Design review of a minibinder against a SocA-like Panacea domain protein

A phenylalanine on a target loop is the most distinctive residue of this site, lying where two binder helices meet it. The target is an antitoxin SocA-like Panacea domain-containing protein from Actinomycetes, and the binder is a 63-residue minibinder. All structures and binding effects described here, however reasonable they look, are computed rather than measured.

Target sequence: MTTIFNVASYILDITGTITTMKLQKLAYYSQAYSLATTGYPLFNEDFQAWRNGPVCPELFAMHRGKFLIRKGEIVLPNTEKLNKDSLTDSQMLIVKKVCEKFAEYSGSDLSARTHREDPWKNAYDVTDGSAICVQKITKTSLKEYYSAHNLLQ

Starting binder: SKAEKEEKEFKKLIKDVLEKYKDKVPVDEKLKKKASMVVFDNFVPNLEEAKKLLEKFIKKEIQ

Predicted starting complex, target first:
Amino acid sequence: MTTIFNVASYILDITGTITTMKLQKLAYYSQAYSLATTGYPLFNEDFQAWRNGPVCPELFAMHRGKFLIRKGEIVLPNTEKLNKDSLTDSQMLIVKKVCEKFAEYSGSDLSARTHREDPWKNAYDVTDGSAICVQKITKTSLKEYYSAHNLLQ
Amino acid sequence: SKAEKEEKEFKKLIKDVLEKYKDKVPVDEKLKKKASMVVFDNFVPNLEEAKKLLEKFIKKEIQ
Repeated sequence: MTTIFNVASYILDITGTITTMKLQKLAYYSQAYSLATTGYPLFNEDFQAWRNGPVCPELFAMHRGKFLIRKGEIVLPNTEKLNKDSLTDSQMLIVKKVCEKFAEYSGSDLSARTHREDPWKNAYDVTDGSAICVQKITKTSLKEYYSAHNLLQ
Repeated sequence: SKAEKEEKEFKKLIKDVLEKYKDKVPVDEKLKKKASMVVFDNFVPNLEEAKKLLEKFIKKEIQ
């Protein structure tokens, strides 16, 4: 088990500079693919159903106010350090496959894709009658949906 | 890159909207930062939605 911060840092090692929207969606799909193919999450942090797709609030705090994010720009608070050794070779392969699948997709393309998929739709629809209610996208919903809908197809 | 080009377009939009209202609100570094956060923190998908959101924000700052 690693953290979303170590996964996001590894994504940036693969992609280079990308939009913060794309970073969020690649981290989301990496978690979804891990749950679908291995039954286990990469990290414990959860995504919430925001208007423009899934967002992890803990990762969001690391890139607030930015449109672009570059390799090395994820800085943890209180002198905490990223731990690249926390990802196993199989976890690195999961992240790499997701990044390769979506290499030519924009953050907006990925956002639109998540809008058509049940994990975001079901979490967002529950909040539609509430002014400011943000629902968690559960790991169970990710596992169920992406097991039945192969992400890399 | 396309992402860098898109960033320049959003930054230009933010600058242009703030300039439009410069006589109504002081355009300092604090307001520029808030305006950027309004646009980028909401992951707006295009310039049209960014402009709508930004003008709503600025009008509240005037009031």

That phenylalanine, target Phe67, meets Glu6, Glu7 and Phe10 of the binder's first helix and Phe40 of its second. Binder Asp41 forms a salt bridge with target Arg64, and binder Phe43, in the following loop, sits in a pocket that includes target Met21, Trp50, Val55, Phe60 and His63. Each mutant is built from and compared with the parent, the best design so far.

E7P is predicted to be severely damaging. In the parent, Glu7 lies against target Phe67 and Leu68, but the mutant cannot be placed reliably on the target. Proline lacks a backbone amide hydrogen and probably disrupts the first helix.

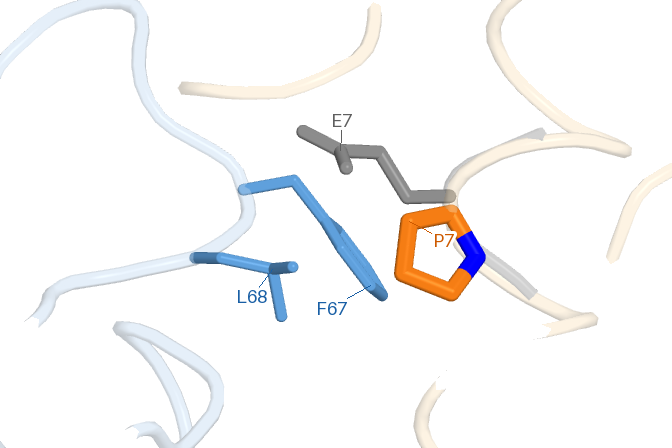
E7P laid onto the parent's pose beside target Phe67 and Leu68, with the old side chain gray, the new one orange and target residues blue. Only one of the repeated predictions is pictured each time, with dashes for its possible hydrogen bonds; the description keeps to bonds found in a majority of the models.

E6L+E7A+V44T is disfavored by the calculation. Binder Leu6 still meets target Phe67, Ala7 keeps both Phe67 and Leu68, and loop residue Thr44 only grazes target Met21 and Asn52. So little changes in the contacts that they do not explain the loss.

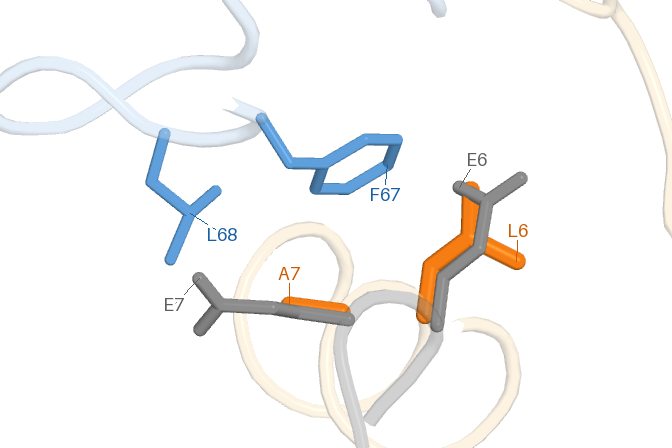
E7A and E6L beside target Phe67 and Leu68.

F10L is predicted to weaken binding. Leucine still rests on target Phe67, so a hydrophobic contact alone seems insufficient. An aromatic ring may match the target's ring better than a branched aliphatic group does.

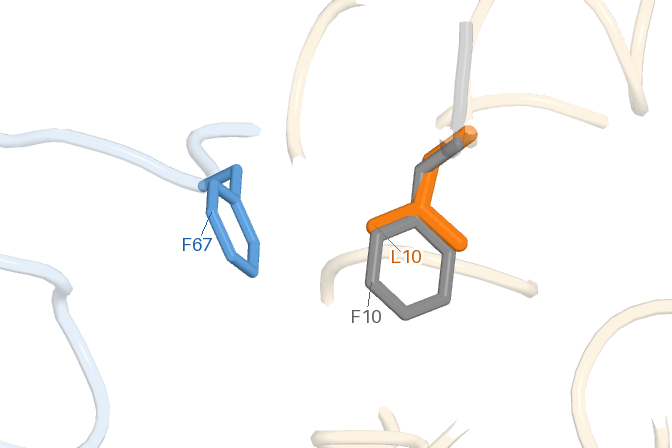
F10L beside target Phe67.

S36T is predicted to be advantageous and is carried forward. Ser36, in the binder's second helix, has no lasting contact, whereas threonine just reaches target Gly65. The added methyl group may fill a small gap, though so light a contact is thin evidence.

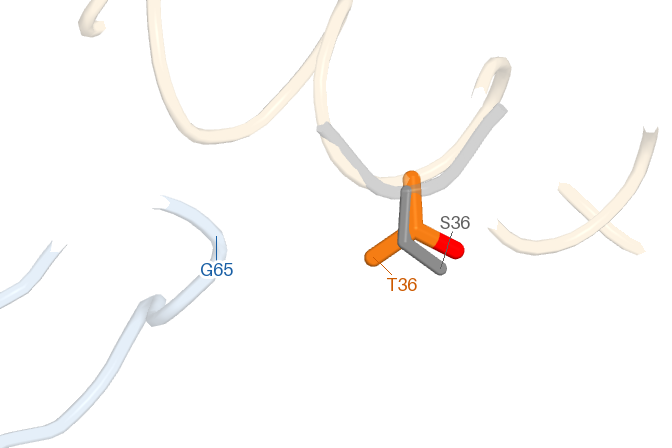
S36T near target Gly65.

With K2R+F10M+D41S, predicted binding is sharply reduced. Binder Arg2 gains a hydrogen bond to the backbone of target Glu104, and Met10 stays on target Phe67. Ser41, however, gives up the aspartate's salt bridge to target Arg64 and its hydrogen bond to the Gly65 backbone, while binder Phe43 loses target Trp50. The missing aspartate is a likely cause, but the replacements are not tested separately.

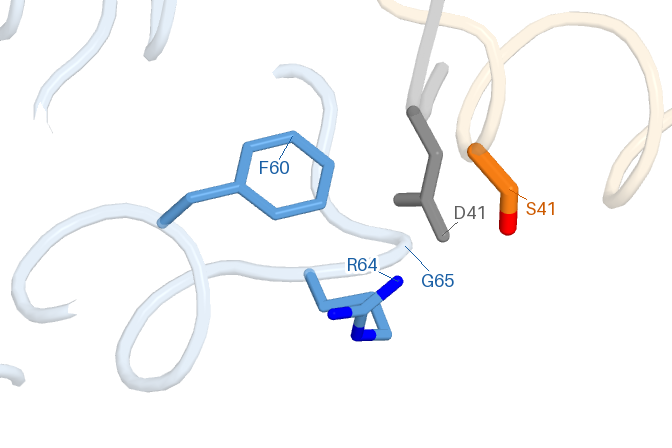
D41S with target Phe60, Arg64 and Gly65.

E6F+F10Y+F43I is predicted to destabilize the complex greatly. No dependable binding arrangement emerges, leaving no new contacts to inspect. Isoleucine may fill the Phe43 pocket poorly, although the two replacements facing target Phe67 could also contribute.

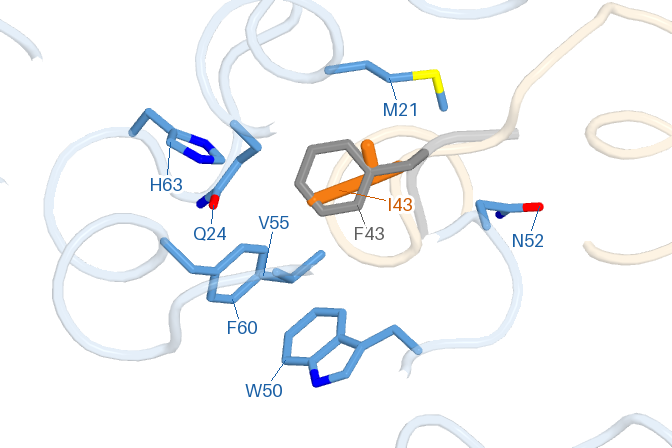
F43I with target Met21, Gln24, Trp50, Asn52, Val55, Phe60 and His63.

E7V is strongly disfavored by the calculation. As with proline, the glutamate's packing on target Phe67 and Leu68 gives way to an uncertain placement of the binder. Valine branches close to the backbone and suits helices poorly, which may be why it fares worse than the mutant containing Ala7.

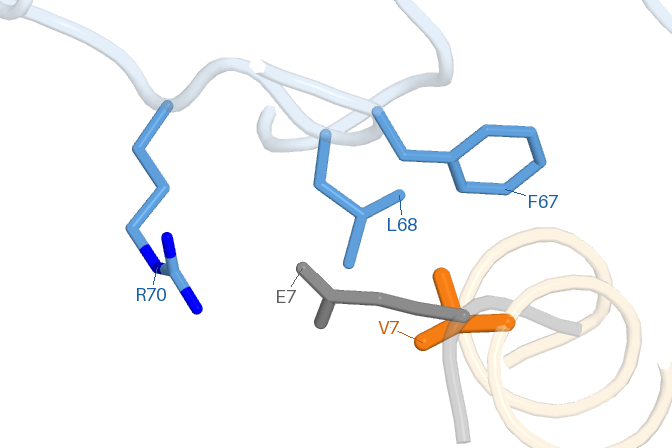
E7V with target Phe67, Leu68 and Arg70.

E6S is predicted to be tolerated, without a gain, so the parent stays. Serine touches target Phe67 as glutamate does, suggesting that neither charge nor length matters much here.

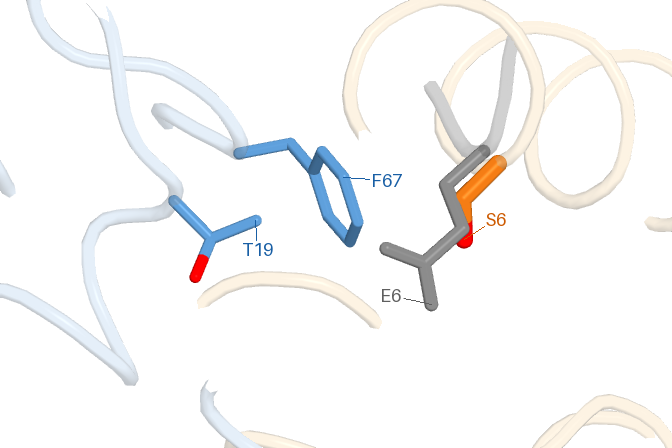
E6S near target Thr19 and Phe67.

A3L+F10Y+P45Q is predicted to strengthen binding and becomes the parent. In the first helix, Leu3 settles against target Leu68, which alanine only brushes, and Tyr10 keeps a ring on target Phe67. In the binder's loop, Gln45 turns proline's faint contacts with target Asn52 and Ser108 into hydrogen bonds. Binder Glu7 also gains a salt bridge to target Arg70, and Phe43 now packs against target Asn52. The credit cannot be assigned to any one replacement.

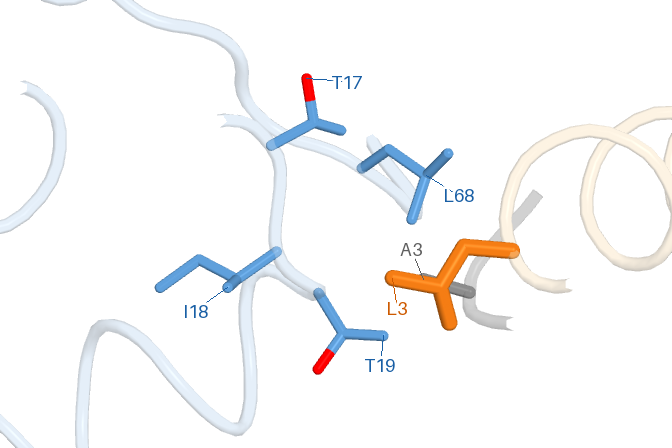
A3L with target Thr17, Ile18, Thr19 and Leu68.

L3V leaves predicted binding essentially unchanged, and leucine is retained. Valine keeps the contact with target Leu68 and adds Thr19, so either mid-sized aliphatic side chain appears to serve.

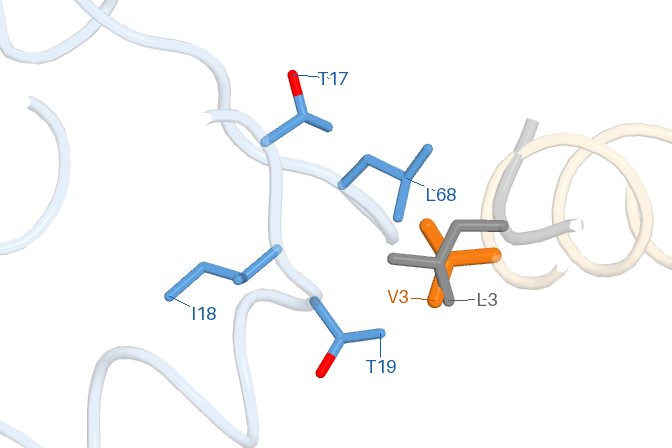
L3V with target Thr17, Ile18, Thr19 and Leu68.

Q45L is predicted to be neutral and is not kept. Leucine trades the hydrogen bonds to target Asn52 and Ser108 for packing on Met21, and binder Phe43 loses its packing on Asn52. The hydrophobic gain may offset the polar loss.

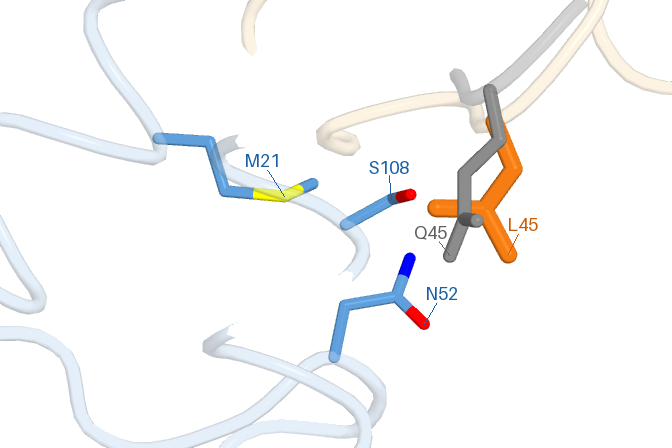
Q45L with target Met21, Asn52 and Ser108.

K2R+E7Y+Y10M is predicted to be damaging. Arg2 finds no regular partner. Tyr7 still covers target Phe67 and Leu68 but cannot form the salt bridge to Arg70, and Met10 loses the hold that tyrosine has on Phe67. Either loss could outweigh a new contact between binder Met37 and target Arg64.

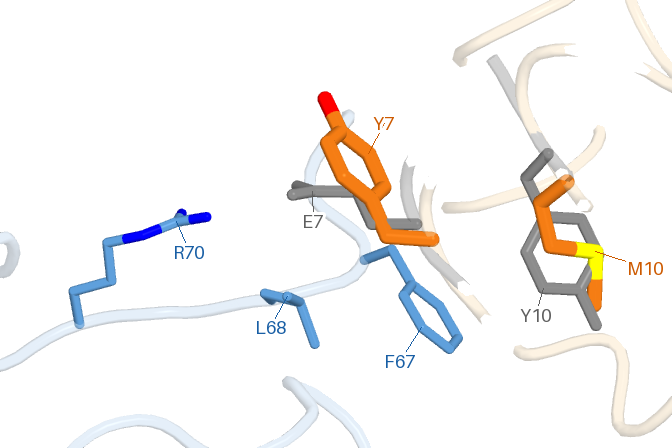
E7Y and Y10M with target Phe67, Leu68 and Arg70.

F40W+D41N+F43E is predicted to weaken binding greatly. Trp40 keeps the contacts with target Gly65, Lys66 and Phe67. Asn41 retains the hydrogen bond to Gly65 but loses the salt bridge to target Arg64. Glu43 pairs with target Lys25 and abandons the pocket packing, plausibly because a carboxylate is ill suited to those largely nonpolar walls. Other contacts shift too, with binder Glu7 losing target Arg70, so the cost may be shared.

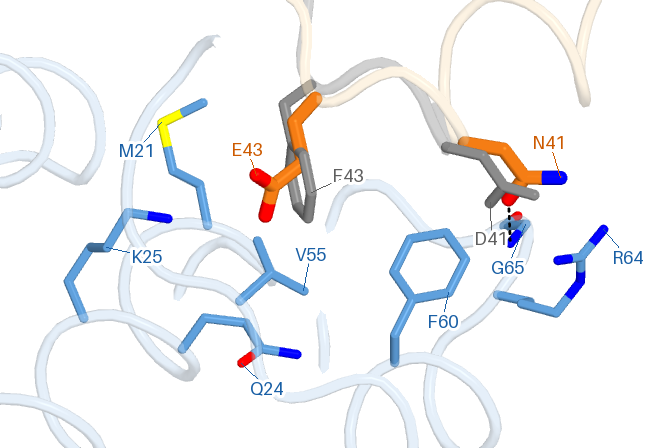
F43E and D41N with target Met21, Gln24, Lys25, Val55, Phe60, Arg64 and Gly65.

L3F is predicted to destabilize the complex. Phenylalanine meets target Thr19 as well as leucine's partner Leu68, but so does the tolerated valine, so the contacts alone give no explanation. The ring may be too bulky for this spot.

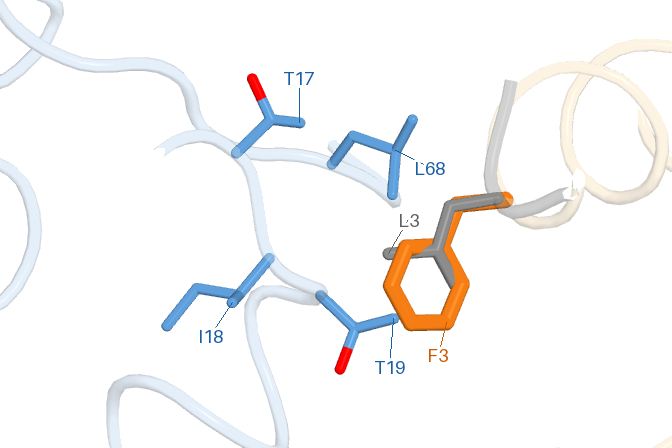
L3F with target Thr17, Ile18, Thr19 and Leu68.

With E49D, predicted binding is about the same, and the parent stands. The shorter side chain, in the binder's third helix, loses the salt bridge to target Arg51, which suggests that this pairing contributes little.

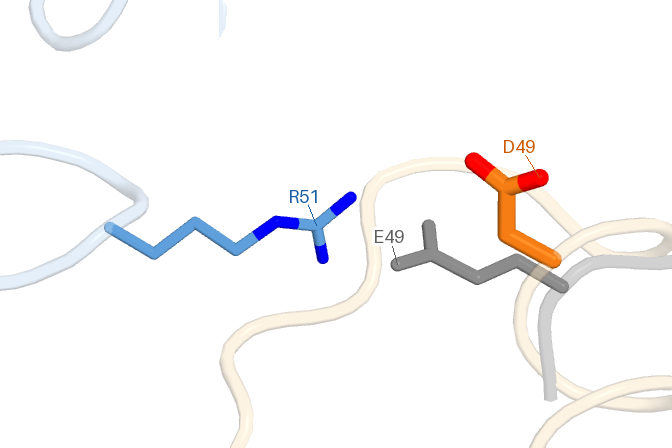
E49D near target Arg51.

E6M is predicted to be tolerated but offers no advantage and is not adopted. Methionine lies on target Phe67 just as glutamate and serine do, again pointing to a permissive position.

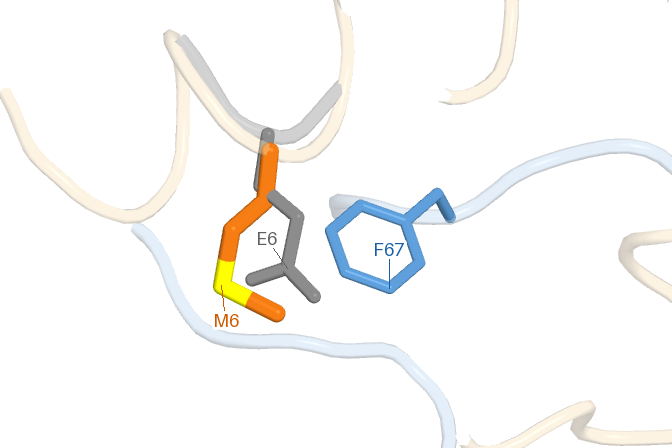
E6M beside target Phe67.

N42D is neither favored nor disfavored by the calculation, so asparagine stays. At the end of the second helix, Asp42 keeps the backbone hydrogen bond to target Asn52 and adds a salt bridge to Arg51. The cost of stripping water from the charges may cancel their attraction.

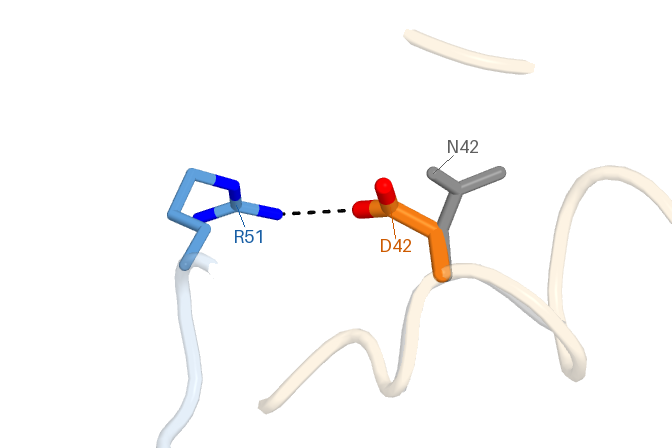
N42D near target Arg51.

The best design overall is A3L+F10Y+S36T+P45Q, whose predicted binding is much improved over the start and whose interface is modelled with confidence.

Final binder: SKLEKEEKEYKKLIKDVLEKYKDKVPVDEKLKKKATMVVFDNFVQNLEEAKKLLEKFIKKEIQ

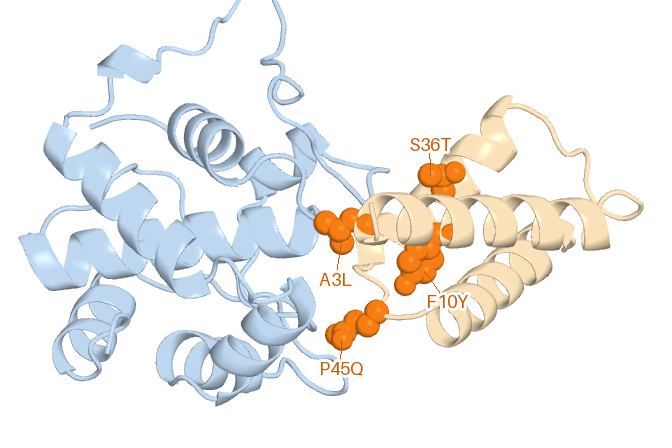
The final complex, with the target pale blue, the binder pale orange and the side chains that differ from the start shown as orange spheres.

The predictions favor a binder that surrounds target Phe67 and Leu68 while filling the pocket beside Trp50 and Phe60. On the binder's first helix, this means leucine or valine at position 3, glutamate at 7 within reach of target Arg70, and an aromatic ring at 10. On the second helix, threonine is preferred to serine at 36, and Phe40 covers the target loop. Binder Asp41, paired with target Arg64, and Phe43, in the pocket, appear to be anchors, although the evidence comes only from combined replacements.

There is more freedom at binder positions 6, 42 and 49, and position 45 accepts glutamine or leucine. Gaining or losing a salt bridge to target Arg51 makes little predicted difference. The calculation disfavors proline or valine at 7, phenylalanine at 3 and leucine at 10, and it strongly disfavors every mutant that gives up Asp41 or Phe43.